A minibinder against a putative histone-like DNA-binding protein

The target was a putative histone-like DNA-binding protein from Bacteroidota.

Target sequence: MIKYKLKEQVNPTDLAAPNKYIPVKQKQEALTLRDFAKRISRESTVSSMDAMAVLEGLLQIIPDEILNGKIIKLGDFGTFRSTISSETVASPEEFTVSKIRSLNVRFRPSKEFQKQLGGIDYQLVSD

Starting binder: SWKEVMKALDELEDAVNSGKYSEKEIRKMLEKVISLAAEQGNSEEAIVLIIVALIFYVIYLKMNQ

Predicted starting complex, target first:
Amino acid sequence: MIKYKLKEQVNPTDLAAPNKYIPVKQKQEALTLRDFAKRISRESTVSSMDAMAVLEGLLQIIPDEILNGKIIKLGDFGTFRSTISSETVASPEEFTVSKIRSLNVRFRPSKEFQKQLGGIDYQLVSD
Amino acid sequence: SWKEVMKALDELEDAVNSGKYSEKEIRKMLEKVISLAAEQGNSEEAIVLIIVALIFYVIYLKMNQ
Repeated sequence: MIKYKLKEQVNPTDLAAPNKYIPVKQKQEALTLRDFAKRISRESTVSSMDAMAVLEGLLQIIPDEILNGKIIKLGDFGTFRSTISSETVASPEEFTVSKIRSLNVRFRPSKEFQKQLGGIDYQLVSD
Repeated sequence: SWKEVMKALDELEDAVNSGKYSEKEIRKMLEKVISLAAEQGNSEEAIVLIIVALIFYVIYLKMNQ
């Protein structure tokens, strides 16, 4: 849930005009990987240590597979894809791996994930 | 907003792909994504975007070993 409060805002083009109110998002606690592991443990039969090990493993495996040119599909969340950017050469004999300038990795959210982002709840809080 | 989170994530993604940024600069961009996502709440969506940002940071580290 997104918490906000109303903040009075002056009209910058007319200082005599009545002030208006605009929502300002309130700062919330930071999440850590450990917090995710604990949540998984509470909602499943997996221990928090096992959940943490799985998360750490994914953080190593997924980048390795992306850098090996694999497409990584994360179900209802999205997809990682890569493309190669390189210098061009006059002939195939001139091409070396050193001419590859970058591997471009992109994450593309799925339609389902984008819908979830649009359905966020808001909560008014006071000072 | 989620738009701010997605913009920050796109900036991190571009920075990792460009190869023009130091680890310190990439870490700062990562922290921005995490902070913005956490400000959206402890939702499943925030968790996913934070993990995606961490994956890009690990990709940066592997590309610059």

All structures and outcomes here were predicted by computation, not measured.

The first variant, with tryptophan in place of the binder's Asn17, leucine in place of Gln40 and methionine in place of Ile55, was expected to weaken binding. Trp17 kept the hydrogen bond to the target's Val105 backbone and reached Ile66, Leu67 and Leu103. However, the binder's third helix lost packing at positions 54, 56 and 59, perhaps outweighing that gain.

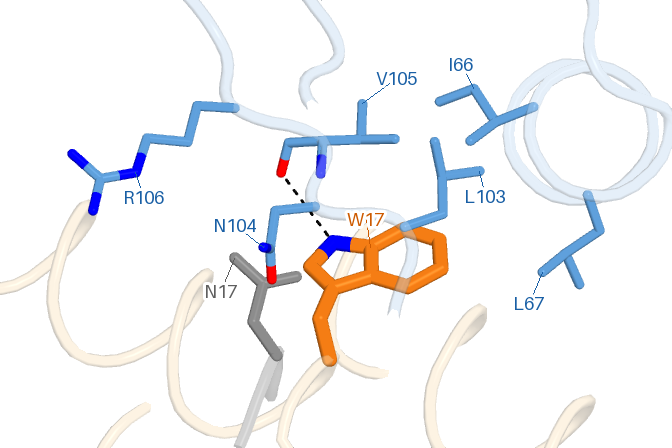
Tryptophan (orange) in place of Asn17 (gray), with target residues including Ile66, Leu67 and Val105 in blue. Throughout, dashed lines are the polar contacts of just the one model drawn; some don't hold up in repeat predictions, and the text doesn't count them.

The model suggested that aspartate in place of Glu13, tyrosine in place of Asp14 and arginine in place of Glu44 left affinity far lower. Glu13 and Asp14 had formed salt bridges with target Arg106, and Glu44 had rested against target Phe77. Disrupting the acidic pair may have hurt, but no reliable complex emerged.

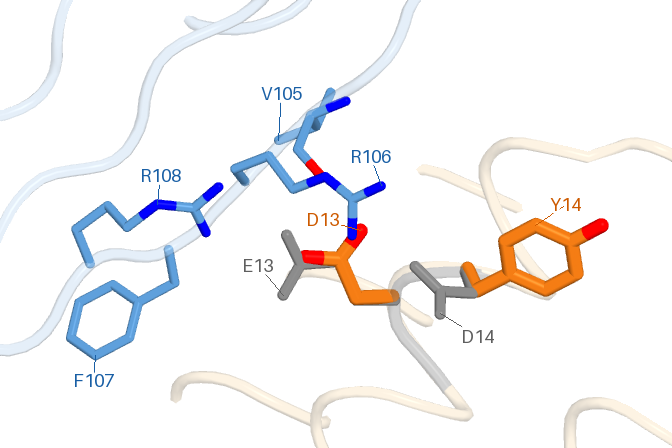
Aspartate in place of Glu13 and tyrosine in place of Asp14, overlaid on the earlier pose near target Arg106.

With leucine in place of Asn17 and tryptophan in place of Ile50, the design was predicted to bind less avidly than the running best, still the starting sequence. Leu17 could not hydrogen-bond to target Val105. Trp50 extended from target Phe36 to Leu31, Thr32 and Leu33, but binder positions 56 and 59 again lost packing.

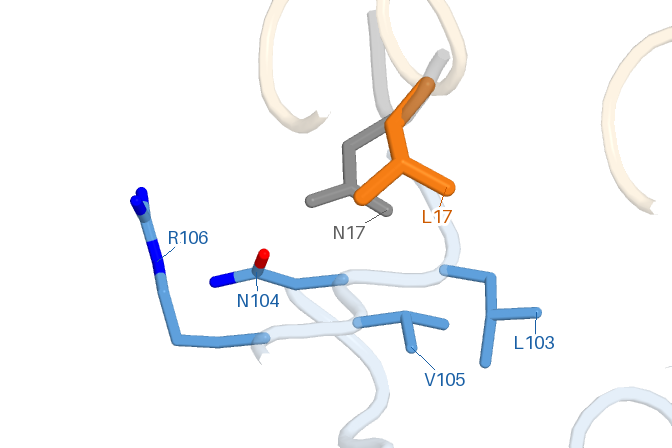
Leucine in place of Asn17, beside target Asn104 and Val105.

Proline in place of Glu45 and leucine in place of Ile47 were expected to leave binding about as it was. Both kept their predecessors' target partners: Phe113, Gln116 and Leu117 for proline, and Phe36 for leucine. The charge at 45 seemed dispensable, but neither mutation was kept.

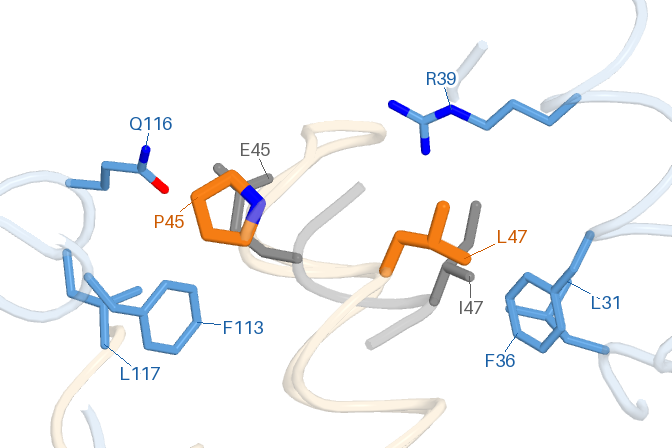
Proline in place of Glu45 and leucine in place of Ile47, with target Phe113 and Phe36.

The model suggested that phenylalanine in place of Ile59 and lysine in place of Met63 raised affinity, and both were carried forward. Phe59 exchanged target Pro63 for Leu67 while keeping Ile66 and Val105, a nonpolar patch plausibly suited to a ring. Lys63 left target Leu67 and hydrogen-bonded to the Leu103 backbone. Either mutation could have supplied the gain.

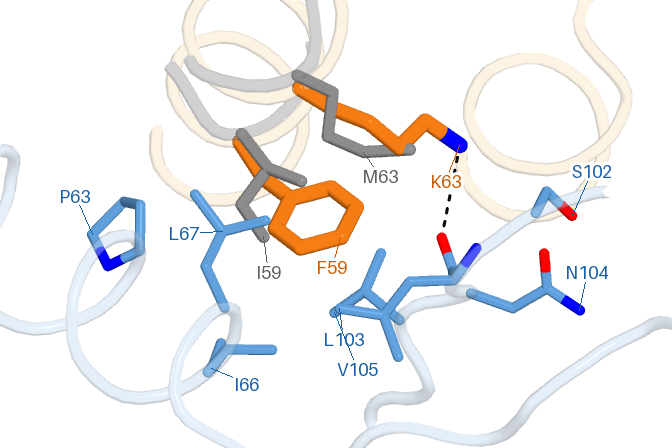
Phenylalanine in place of Ile59 and lysine in place of Met63, with target Ile66, Leu67 and Leu103.

A variant with valine in place of Ser43, asparagine in place of Glu45 and aspartate in place of Leu49 was predicted to bind far less avidly than the running best. It could not be placed reliably. Ser43 had only grazed the target, whereas Glu45 and Leu49 had covered its Phe113, so burying a charge at 49 was a likely cost.

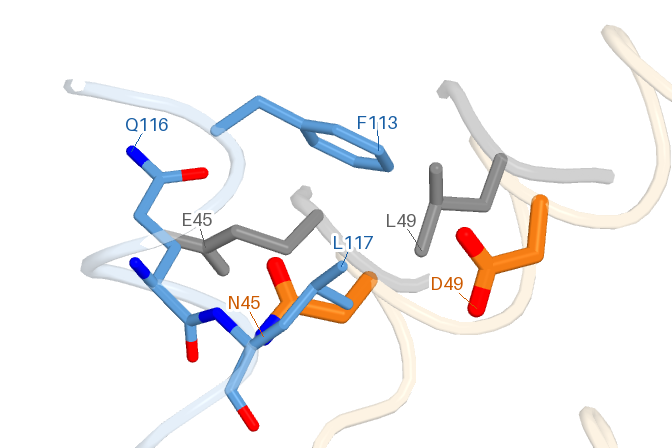
Asparagine in place of Glu45 and aspartate in place of Leu49, near target Phe113 and Leu117.

Asparagine in place of Glu39, methionine in place of Val52 and leucine in place of Phe59 were expected to weaken binding greatly. Asn39 lost the salt bridge to target Lys25 and the contact with Gln28. Met52 added target Leu74 and Leu59 added target Pro63, so touching more residues did not ensure a better prediction.

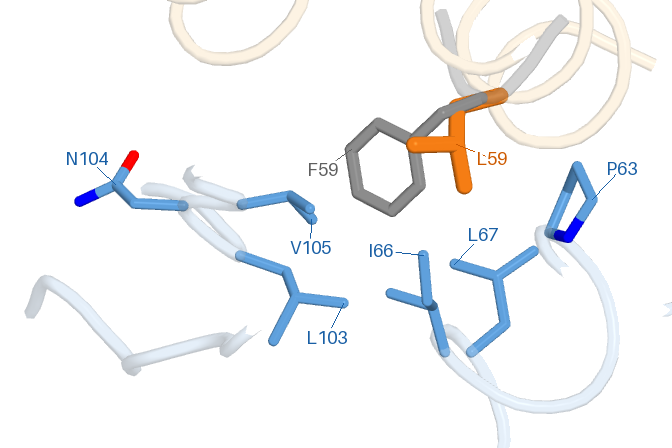
Leucine in place of Phe59, among target Pro63, Ile66, Leu67 and Val105.

The model suggested that tyrosine in place of Ser1 and isoleucine in place of Glu39 left affinity much lower. Neither new residue held a stable contact. Since Ser1 had merely brushed target Asp121, losing the salt bridge to target Lys25 seemed the likelier cause.

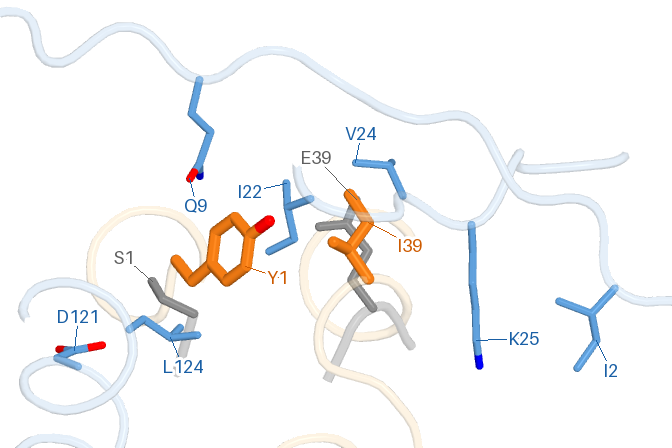
Isoleucine in place of Glu39 and tyrosine in place of Ser1, with target Lys25 and Asp121.

The variant with serine in place of Ala38 and methionine in place of Ile47 was predicted to bind more avidly than the running best, and replaced it. Ser38 kept alanine's contact with target Leu31, hydrogen-bonded to its backbone and also touched Ala30. Met47 retained target Phe36 and Arg39, while binder Asn42, Ile50 and Ile51 gained packing nearby, suggesting a closer local fit.

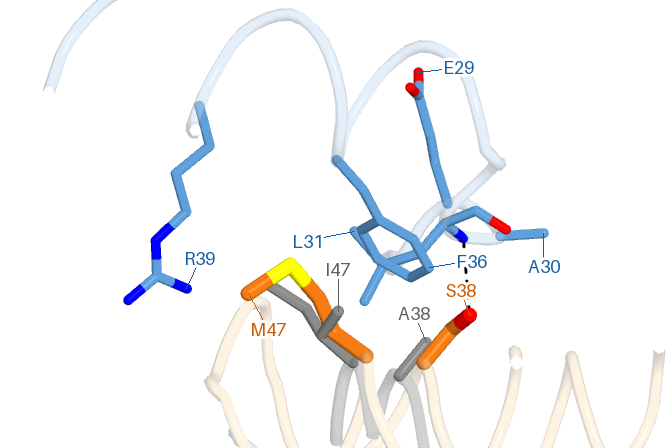
Serine in place of Ala38 and methionine in place of Ile47, with target Leu31, Phe36 and Arg39.

Histidine in place of Lys3, leucine in place of Phe56 and threonine in place of Val58 were expected to improve binding, and all were kept. Position 3 had no lasting contact either way. Leu56 held target Phe80 and Val105 but lost Phe107, and Thr58 held target Pro63 but lost Leu59. Apart from a new hydrogen bond between binder Glu45 and target Gln116, the contacts offered little explanation.

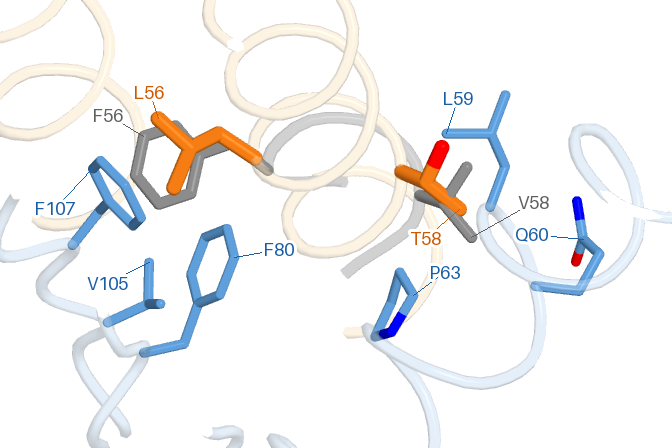
Leucine in place of Phe56 and threonine in place of Val58, with target Pro63, Phe80 and Val105.

The model suggested that phenylalanine in place of both Met47 and Ile51 left affinity about where it was, and neither was adopted. Phe47 stayed on target Phe36, while Phe51 moved from that ring to target Leu33, Leu58 and Leu59, apparently an even exchange of nonpolar surface.

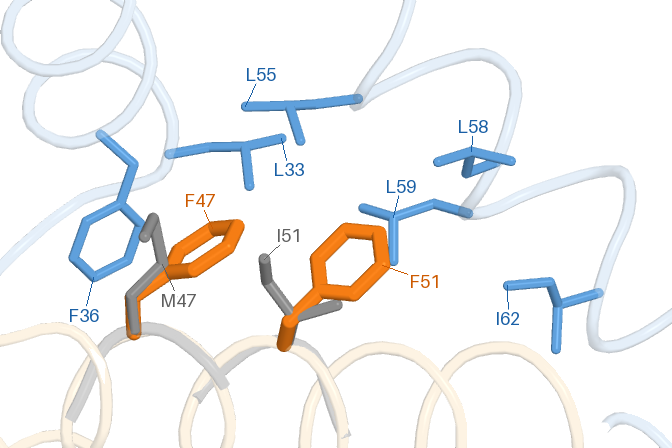
Phenylalanine in place of Met47 and Ile51, with target Leu33, Phe36, Leu58 and Leu59.

With leucine in place of Asn17 and asparagine in place of Lys62, the design was predicted to bind far less avidly than the running best. Its position on the target was uncertain. Asn17 had hydrogen-bonded to target Val105, and Lys62 had bonded to target Gln60 and formed a salt bridge with Asp64. Removing these polar anchors together probably cost too much.

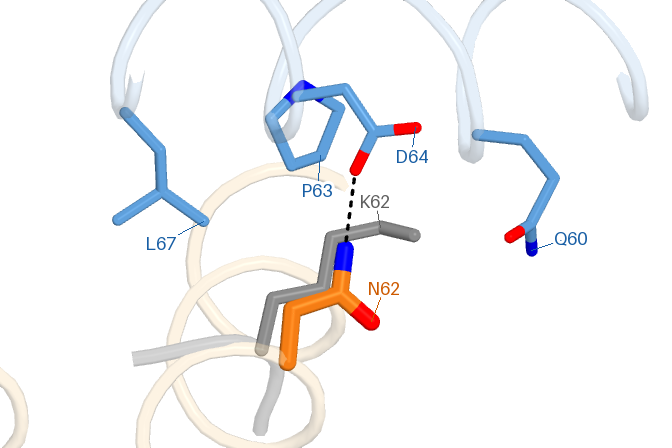
Asparagine in place of Lys62, near target Gln60 and Asp64.

Phenylalanine in place of both Met6 and Ile51 was expected to leave binding essentially unchanged, and the running best stood. Phe6 added target Pro109 and Phe113 to Leu117, and Phe51 again left target Phe36 for the nearby leucines. Losses elsewhere, including the hydrogen bond to target Gln116, may have offset this packing.

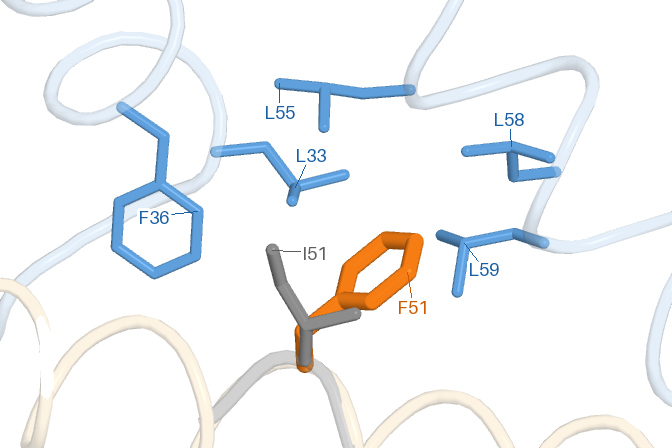
Phenylalanine in place of Ile51, among target Leu33, Leu55, Leu58 and Leu59.

The model suggested that valine in place of Ala46 and histidine in place of Lys62 lowered affinity. Position 46 remained a marginal contact. His62 hydrogen-bonded to target Gln60 and Asp64 but lacked lysine's salt bridge and its packing along target Pro63 and Leu67, suggesting that charge and reach mattered.

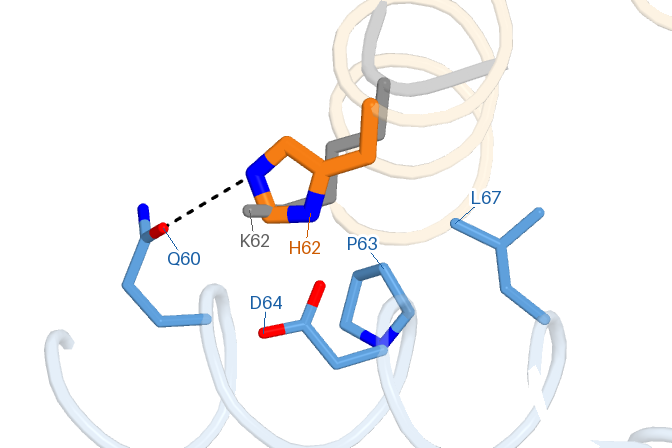
Histidine in place of Lys62, with target Gln60, Pro63, Asp64 and Leu67.

A variant with arginine in place of Glu13, methionine in place of Glu45 and threonine in place of Ile55 was predicted to bind much less avidly than the running best. Without a trustworthy complex, only the old contacts gave clues. Arg13 reversed a charge paired with target Arg106, and Thr55 offered less nonpolar surface for target Ile62, Pro63 and Phe80. Met45 also removed the side chain that had bonded to target Gln116.

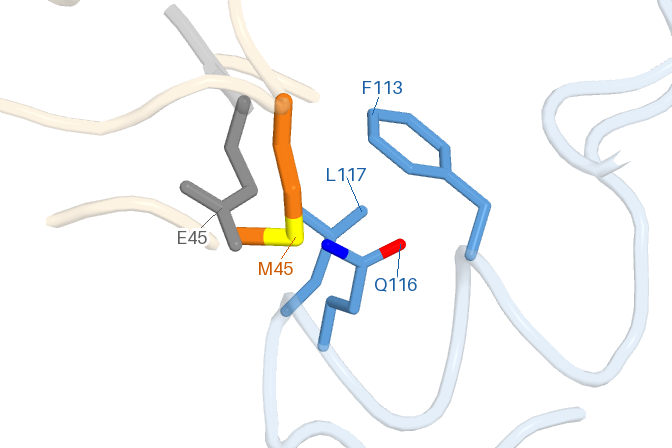
Methionine in place of Glu45, overlaid on the earlier pose near target Phe113, Gln116 and Leu117.

Glutamine in place of both Ala46 and Phe59 was expected to weaken binding severely. No dependable binding arrangement was found. A polar amide probably suited target Ile66, Leu67, Leu103 and Val105 less than the ring had, though Gln46 might also have crowded the space near target Leu31 and Phe36.

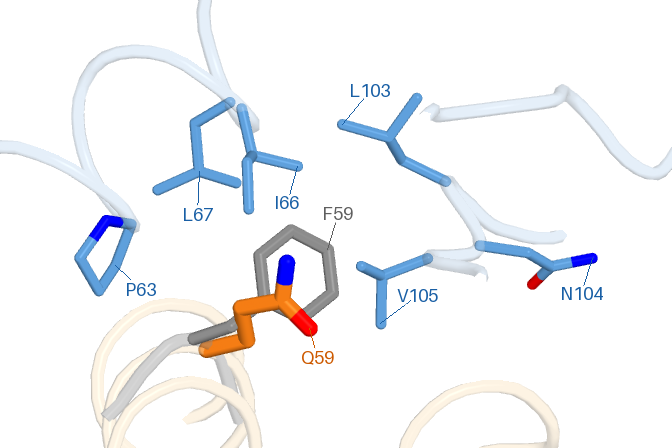
Glutamine in place of Phe59, overlaid on the earlier pose near target Ile66, Leu67, Leu103 and Val105.

The model suggested that glutamine in place of Ile55, tyrosine in place of Leu56 and leucine in place of Lys62 left affinity far lower. Gln55 and Tyr56 gained hydrogen bonds to the target backbone at Leu58 and Phe107, respectively. These apparently could not make up for an amide in nonpolar surroundings, Tyr56 leaving target Phe80, and Leu62 losing the polar links to target Gln60 and Asp64.

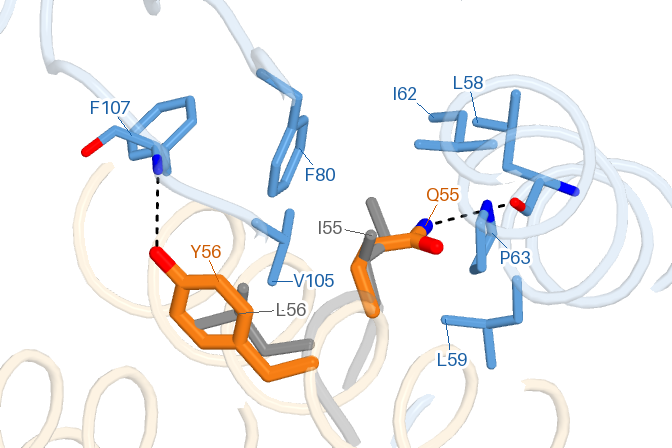
Glutamine in place of Ile55 and tyrosine in place of Leu56, with target Leu58, Phe80 and Phe107.

The best design carried His3, Ser38, Met47, Leu56, Thr58, Phe59 and Lys63. It was predicted to bind far better than the start, with a confidently modelled interface.

Final binder: SWHEVMKALDELEDAVNSGKYSEKEIRKMLEKVISLASEQGNSEEAMVLIIVALILYTFYLKKNQ

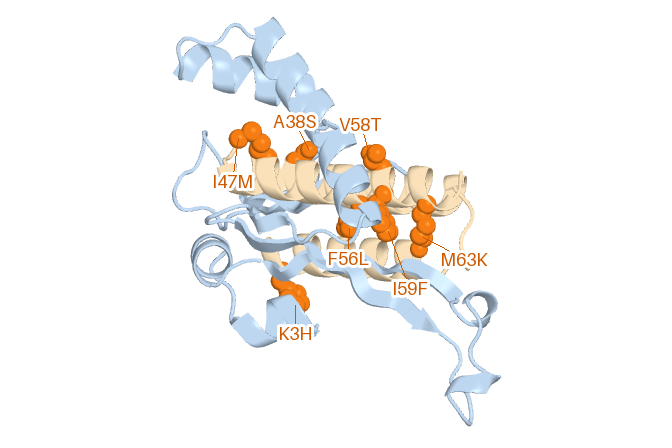
The final complex, with the target pale blue, the binder pale orange and the mutated side chains as orange spheres.

Overall, the predictions favored a largely nonpolar face on the binder's third helix. Positions 47, 50 and 51 covered target Phe36, positions 48 and 49 met target Phe113, and aliphatic residues at 52, 55 and 56 surrounded target Phe80. Phenylalanine at 59 lay against the target patch around Ile66 and Val105. Around this face, the predictions favored acids at 13 and 14 for target Arg106, lysine at 62 for target Asp64, and binder Asn17, Ser38 and Lys63 for hydrogen bonds to the target backbone. Binder Glu39 also seemed worth keeping, although its salt bridge was absent from the final model.

The predictions disfavored variants that removed those charge pairs, replaced binder Asn17, or put polar side chains at 49, 55 or 59. Extra aromatic bulk at 6, 47 and 51 brought no clear benefit. Because every variant combined mutations, each single-position preference remained an inference.